Client: The target is a bacterial transcriptional regulator of the ArsR family: MPKTKPIDVCQVRCFNTDLVAQVRDALPDDEAFEIAQTLFTALADKSRLKILHALKDAQELCVCDIAAVLGVQISAASHHLRKLRDLKLLKYRNDGKLVYYSLRDEFVSQVLSHVFTKHD

The starting nanobody, numbered sequentially, is: QVQLVESGGGLVQAGGSLRLSCAASGSISGALLMGWYRQAPGKQRELVATISGSGKEKYADSVKGRFTISRDNAKNTVYLQMNSLKPEDTAVYYCRHINLYGRSLVDYWGQGTQVTVSS

Predicted starting complex, target first:
């Protein structure tokens, strides 16, 4: 009596070769995926997600306030802020001796709106 | 929208040098990736050198030690200094930027500039 393996494993070698070629040809290249990976890796951090959430809805906070929100030293907050800034997720401005951070445009706002609903 | 214009290609003897320039129509300070790719006749386009928004450089093995990528944010220009050129470096060289624009990654390419290295 023949036994089949679980249904989540293909029972034959493939396949719709025209569809596979079509899908492969539509993929972005490795550099585009490396950049996307770097962006999502930066978002995969609780402290950085807290920073981004704190800055949503056009909020602007200085480095000291961000450190206070996270409950960490200013140097630790600055480390996270530089990572996010280098990936162009944040922008900053100087106002006297203070450095203020805010979200750079729509990418982060879109991610946050999909993950955190306004009725959560 | 960003437009990219390459310059500095041409004919050079083996062992010579060229400097390619890629002028962008807008600021390059927001770019996540900037770089140079090349395509020789009958071959697929290949990475030559890239520089990230944070300044991290990456080079193809075939050009390491001979080519240097750099940028000038004030001039919105990315450079490729090519030294010790070999006939196998003959190709069309393309400039590329990857930016976050709005809510997506946008991939910009220049028109290409011919580099020909004679033996």

Consultant: Every structure and outcome here comes from prediction, not from measurement.

Client: What does Gly30Asp/Leu100Trp do?

Consultant: It scores level with the start, which remains the baseline. Asp30 in CDR1 forms a salt bridge with target Arg104. In CDR3, Trp100 keeps leucine's contacts with target Leu39 and Phe107 and reaches Leu87, Lys88 and Leu89. Binder Leu105 loses target Ile35 and Ala36, perhaps cancelling those gains.

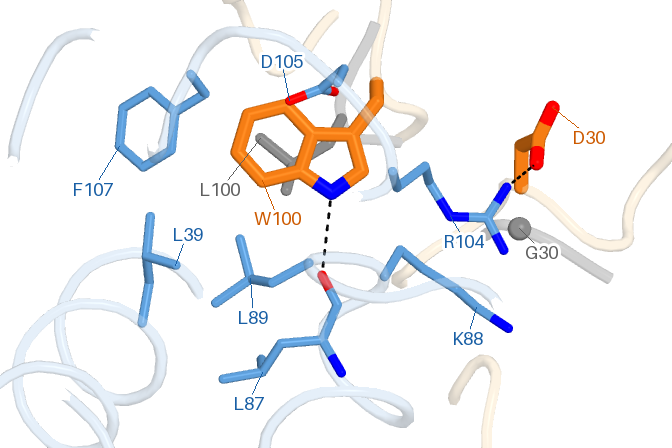
Gly30Asp/Leu100Trp near target Leu39, Arg104 and Phe107, with old side chains gray, new ones orange and target residues blue. Dashes in these pictures mark polar contacts in a single prediction; some don't hold up in repeat predictions, and the text doesn't count them.

Client: And Gly53Ala/Leu100Arg?

Consultant: Predicted binding is essentially unchanged, so neither is kept. Arg100 gives up target Leu39 for a salt bridge with Asp105 and a hydrogen bond to the Lys88 backbone, apparently an even trade. Ala53 in CDR2 only grazes target Asp86.

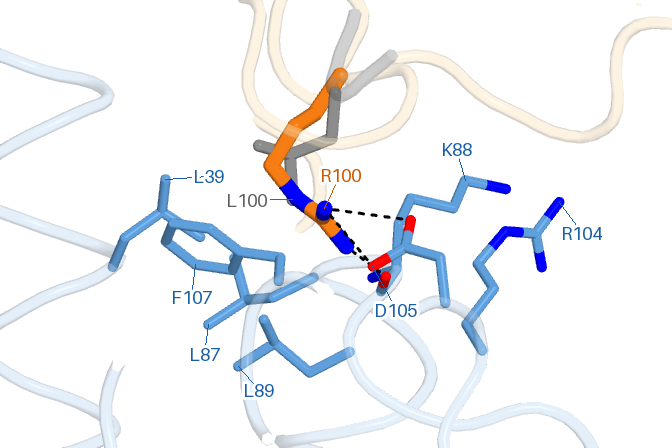
Leu100Arg with target Leu39, Lys88, Asp105 and Phe107.

Client: How about Leu33Tyr/Arg96Tyr/Arg103Lys?

Consultant: That scores below the baseline, with no reliable placement on the target. Leu33 in CDR1 normally rests against target Glu31 and Ile35, while in CDR3 Arg96 pairs with target Asp29 and Arg103 touches Gln110. Crowding or the lost charge could be responsible.

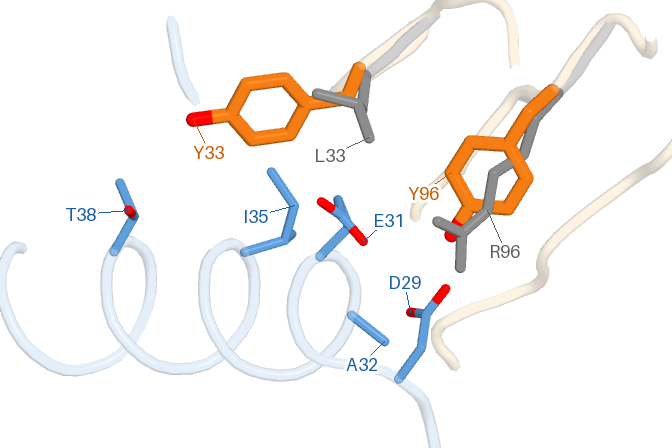
Leu33Tyr/Arg96Tyr laid onto the baseline pose, near target Asp29, Glu31 and Ile35.

Client: What about Arg96Asp/Gly102Ser?

Consultant: It is predicted to diminish binding, and its pose is uncertain. Asp96 puts a negative charge where arginine pairs with target Asp29, so repulsion is plausible. Gly102 in CDR3 makes only faint contact beforehand.

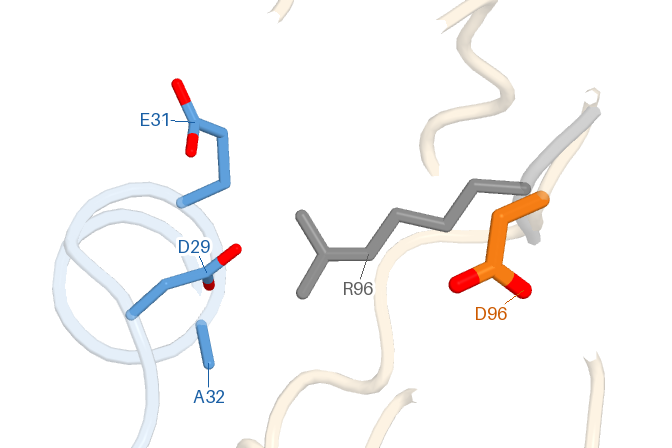
Arg96Asp laid onto the baseline pose, beside target Asp29 and Glu31.

Client: What happens with Ile28Thr/Ser29Asp in CDR1?

Consultant: The pair scores above the baseline and replaces it. Binder position 29 exchanges a backbone hydrogen bond to target Lys88 for a salt bridge with Arg104. That charge pairing probably explains the gain, since position 28 has no lasting contact either way.

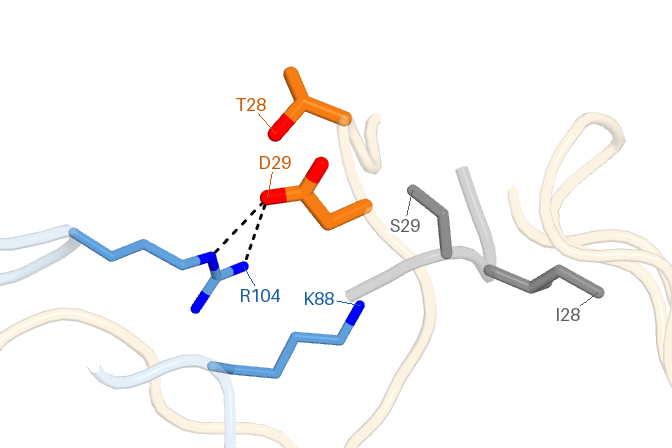
Ile28Thr/Ser29Asp with target Lys88 and Arg104.

Client: And Tyr101Gly/Gly102Ser?

Consultant: This is predicted to boost binding, and both carry forward. Tyr101 has no stable contact to lose, Ser102 retains a backbone hydrogen bond with target Phe107, and binder Leu100 gains one to Arg104. Glycine at 101 may let CDR3 settle better. Ser102's presence here also points to Asp96 as the earlier problem.

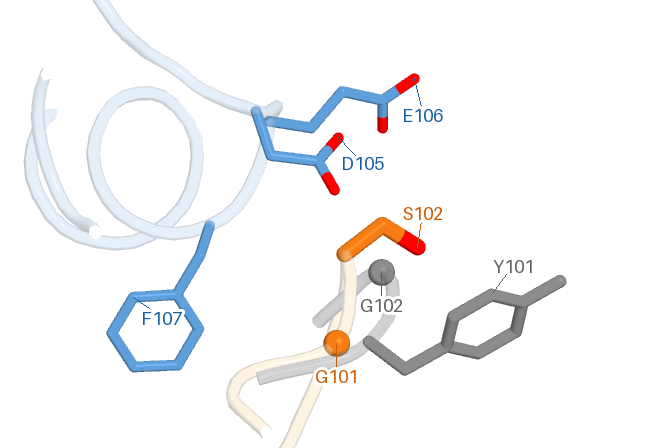
Tyr101Gly/Gly102Ser beside target Asp105, Glu106 and Phe107.

Client: How does Gly30Gln/Ser102Tyr fare?

Consultant: It scores below the baseline. Tyr102 hydrogen-bonds to target Glu106 and Gln110, but the backbone bonds from binder 102 to Phe107 and binder 100 to Arg104 disappear. Gln30 merely brushes the target. The new bonds seem a poor substitute for that backbone pairing.

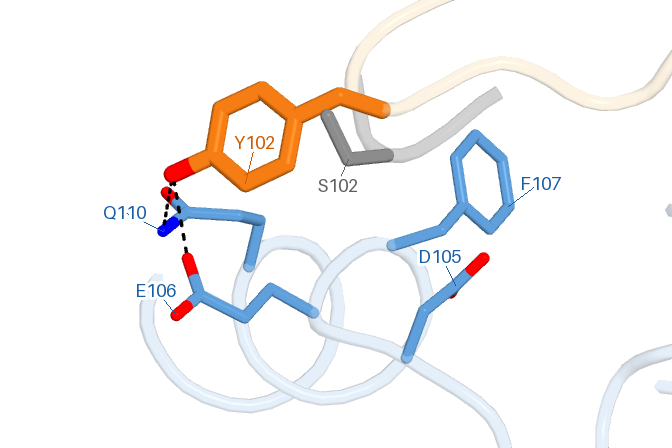
Ser102Tyr with target Glu106, Phe107 and Gln110.

Client: What about Leu32Phe/Leu105Phe?

Consultant: The pair scores far below the baseline and yields no dependable pose. Leu32 in CDR1 nestles among target Ile35, Leu39, Leu87 and Lys88, and Leu105 in CDR3 meets Ile35 and Ala36. This largely hydrophobic patch may lack room for one or both rings.

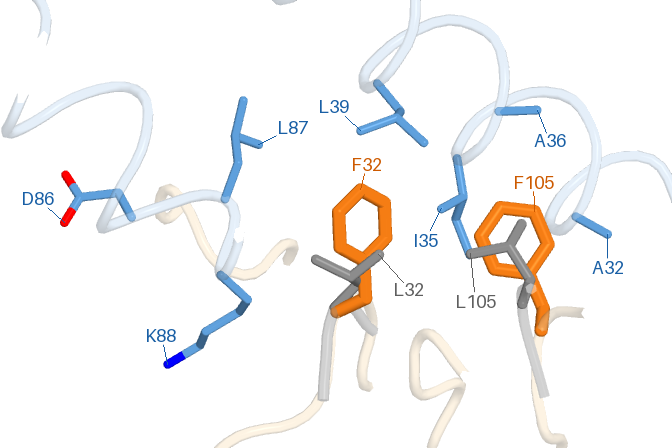
Leu32Phe/Leu105Phe near target Ile35, Ala36, Leu39 and Leu87.

Client: And Gly30Asn/Leu100Glu?

Consultant: Predicted binding diminishes sharply, leaving the pose unclear. Leu100 lies against target Lys88, Leu89 and Phe107. Since tryptophan and arginine are tolerated there, the trouble may be a negative charge near hydrophobic residues and target Asp105. Asn30, replacing a barely engaged glycine, could also contribute.

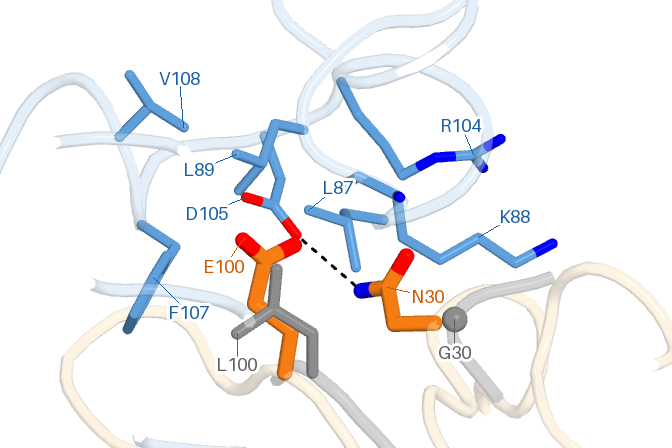
Gly30Asn/Leu100Glu near target Leu89, Asp105 and Phe107.

Client: What comes of Ala31Val/Ser52Thr/Gly53Tyr?

Consultant: It scores above the baseline, so all three stay. Tyr53 lays its ring against target Thr38, Asp86 and Leu87, where glycine makes no steady contact. That added surface is the likeliest cause, as Val31 still only skims target Lys88 and Thr52 stays unengaged.

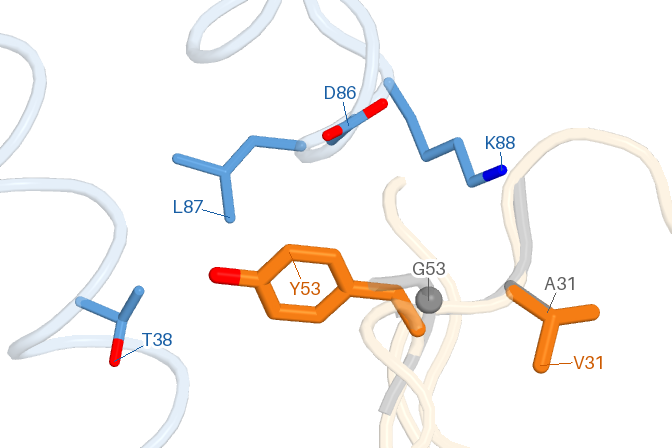
Ala31Val/Gly53Tyr with target Thr38, Asp86, Leu87 and Lys88.

Client: And Gly30Pro/Leu33Ala?

Consultant: That is predicted to diminish binding greatly. Pro30 gains contact with target Lys88 and Arg104, but binder Asp29 loses its salt bridge. Ala33 no longer reaches target Glu31, and framework Tyr37 loses its hydrogen bond to that glutamate. Proline may distort CDR1 while alanine leaves a gap.

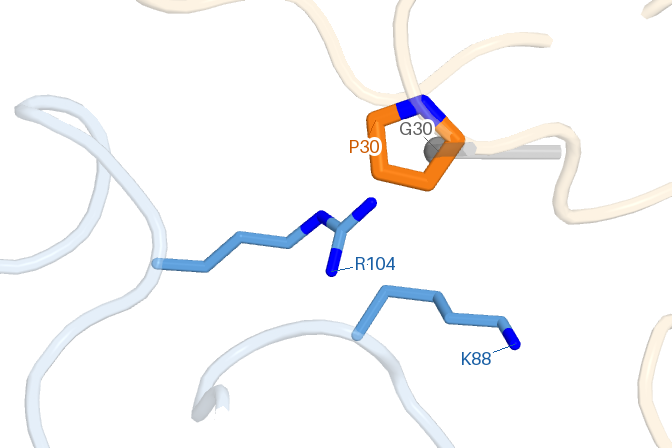
Gly30Pro beside target Lys88 and Arg104.

Client: How about Ser54Asp/Ser102Arg?

Consultant: These are predicted to boost binding and join the baseline. Arg102 forms salt bridges with target Asp105 and Glu106, keeps the backbone bond to Phe107 and adds another to Glu106. Its positive charge appears to suit this acidic stretch, whereas position 54 in CDR2 holds no steady contact before or after.

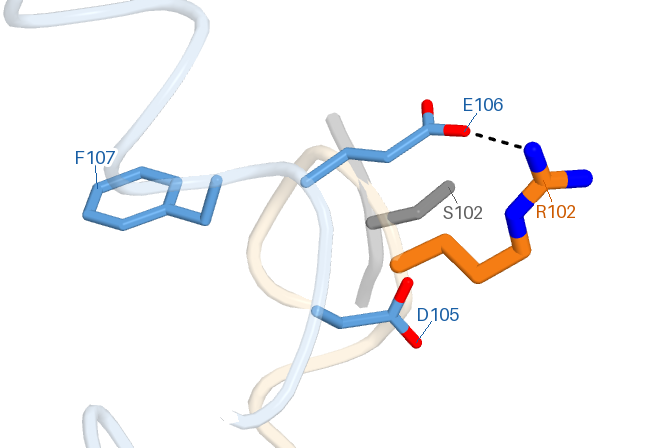
Ser102Arg with target Asp105, Glu106 and Phe107.

Client: What does Gly30Lys/Leu32Asn do?

Consultant: It scores well below the baseline, without a trustworthy pose. Asn32 puts a polar amide where leucine meets target Ile35, Leu39 and Leu87, and Lys30 brings positive charge toward target Lys88 and Arg104. Either mismatch could account for it.

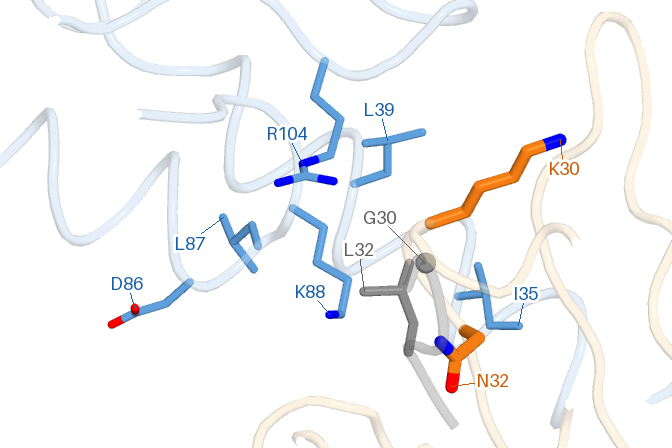
Gly30Lys/Leu32Asn near target Ile35, Leu39, Lys88 and Arg104.

Client: And Val31Ala/Tyr53Ser?

Consultant: This scores below the baseline. Ser53 hydrogen-bonds to the backbone of target Asp86 but surrenders the ring's packing, including against Thr38 and Leu87. Position 31 grazes target Lys88 either way, so the missing ring probably matters more.

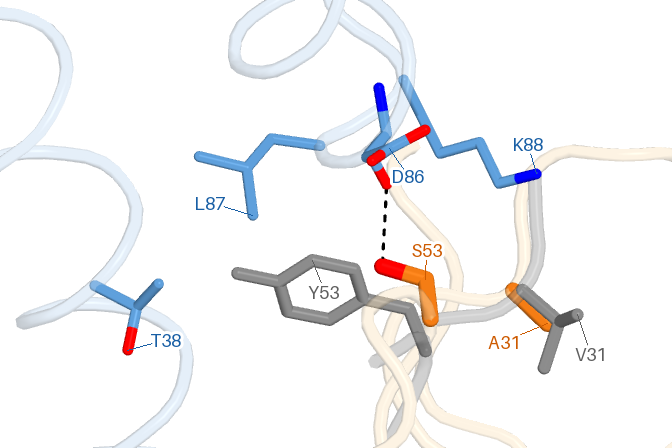
Val31Ala/Tyr53Ser with target Thr38, Asp86, Leu87 and Lys88.

Client: What about Arg96Gln/Ile98Phe/Leu100Ala?

Consultant: A steep drop in binding is predicted, and no convincing pose emerges. Gln96 cannot reproduce arginine's salt bridges with target Asp29 and Glu31, Phe98 adds bulk where isoleucine meets target Glu31 and Ile35, and Ala100 removes most of a packing side chain. Their effects cannot be separated.

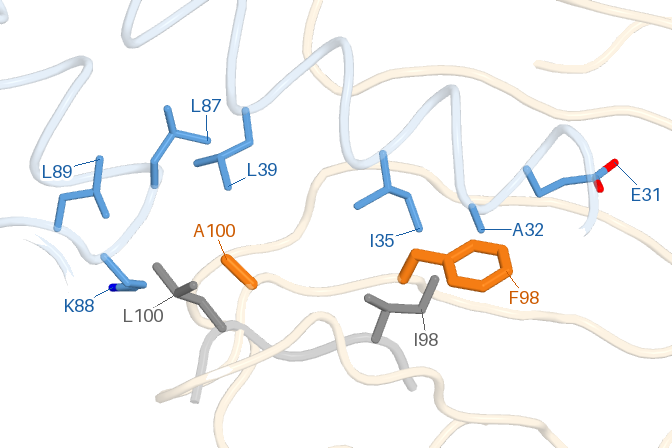
Ile98Phe/Leu100Ala near target Glu31, Ile35 and Leu89.

Client: How does Tyr53Trp/Gly101Tyr come out?

Consultant: It scores below the baseline. Trp53 touches the same target residues as tyrosine, and Tyr101, like glycine, hardly engages. Binder Leu100 loses target Leu89, hinting that restoring tyrosine unsettles CDR3, but the contacts do not fully explain the decline.

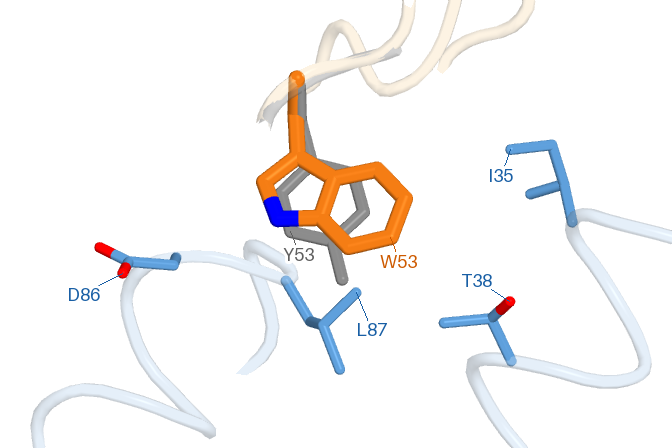
Tyr53Trp against target Thr38, Asp86 and Leu87.

Client: And Gly30Gln/Val31Trp?

Consultant: The pair scores about even with the baseline and is not adopted. Both positions remain on the fringe, near target Lys88, which may leave room for larger side chains. Binder Leu100 loses its backbone bond to target Arg104, so that loss alone need not be costly.

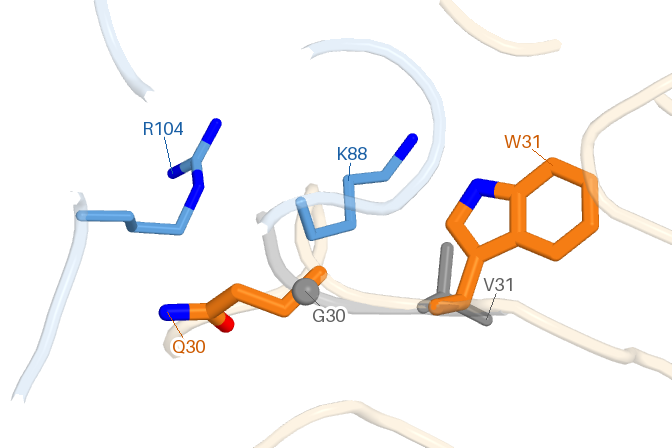
Gly30Gln/Val31Trp near target Lys88 and Arg104.

Client: What about Leu33Val/Tyr53Val?

Consultant: It is predicted to diminish binding severely. Val33 keeps target Ile35 but loses Glu31, and Val53 only brushes target Asp86 and Lys88. Binder Arg96 also loses its salt bridge with target Glu31. Both valines seem too short to fill their sites.

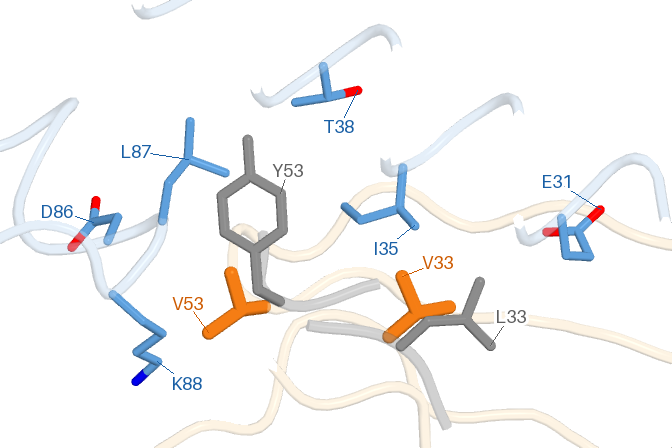
Leu33Val/Tyr53Val with target Glu31, Ile35, Thr38 and Leu87.

Client: Which design is best overall?

Consultant: The baseline carrying Ile28Thr/Ser29Asp/Ala31Val/Ser52Thr/Gly53Tyr/Ser54Asp/Tyr101Gly/Gly102Arg scores far above the start, with a confidently predicted interface.

Its sequence is: QVQLVESGGGLVQAGGSLRLSCAASGSTDGVLLMGWYRQAPGKQRELVATITYDGKEKYADSVKGRFTISRDNAKNTVYLQMNSLKPEDTAVYYCRHINLGRRSLVDYWGQGTQVTVSS

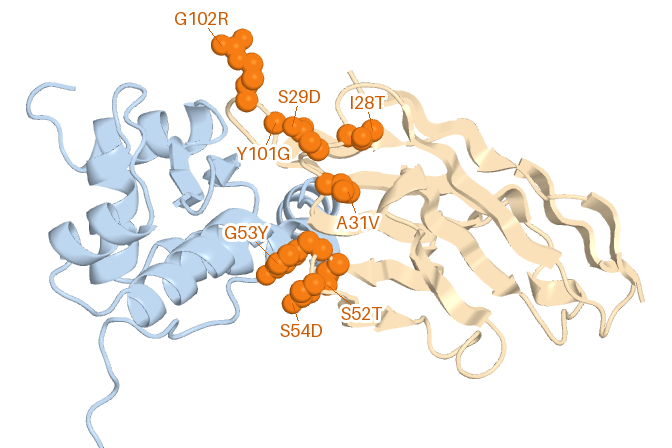
The final complex, target pale blue and binder pale orange, with side chains that differ from the start as orange spheres.

Client: What does this target want from a binder?

Consultant: The predictions favor a hydrophobic center bordered by complementary charges. Binder Leu32, Leu33, Ile98 and Leu105 gather around target Ile35, Leu100 covers target Leu89 and Phe107, and an aromatic Tyr53 rests on target Thr38, Asp86 and Leu87.

Around them, binder Asp29 pairs with target Arg104. Binder Lys58 and Arg96 meet the acidic patch of target Asp29, Glu31 and Glu34, while binder Arg102 and Arg103 meet that of Asp105 and Glu106. Glycine at 101 and backbone pairing at 102 also appear helpful.

Because the mutations come in groups, the cautions are inferences. The predictions discourage losing the positive charge at binder 96, resizing Leu33, placing aromatic or polar residues at 32, putting glutamate or alanine at 100, and trading the ring at 53 for a small side chain.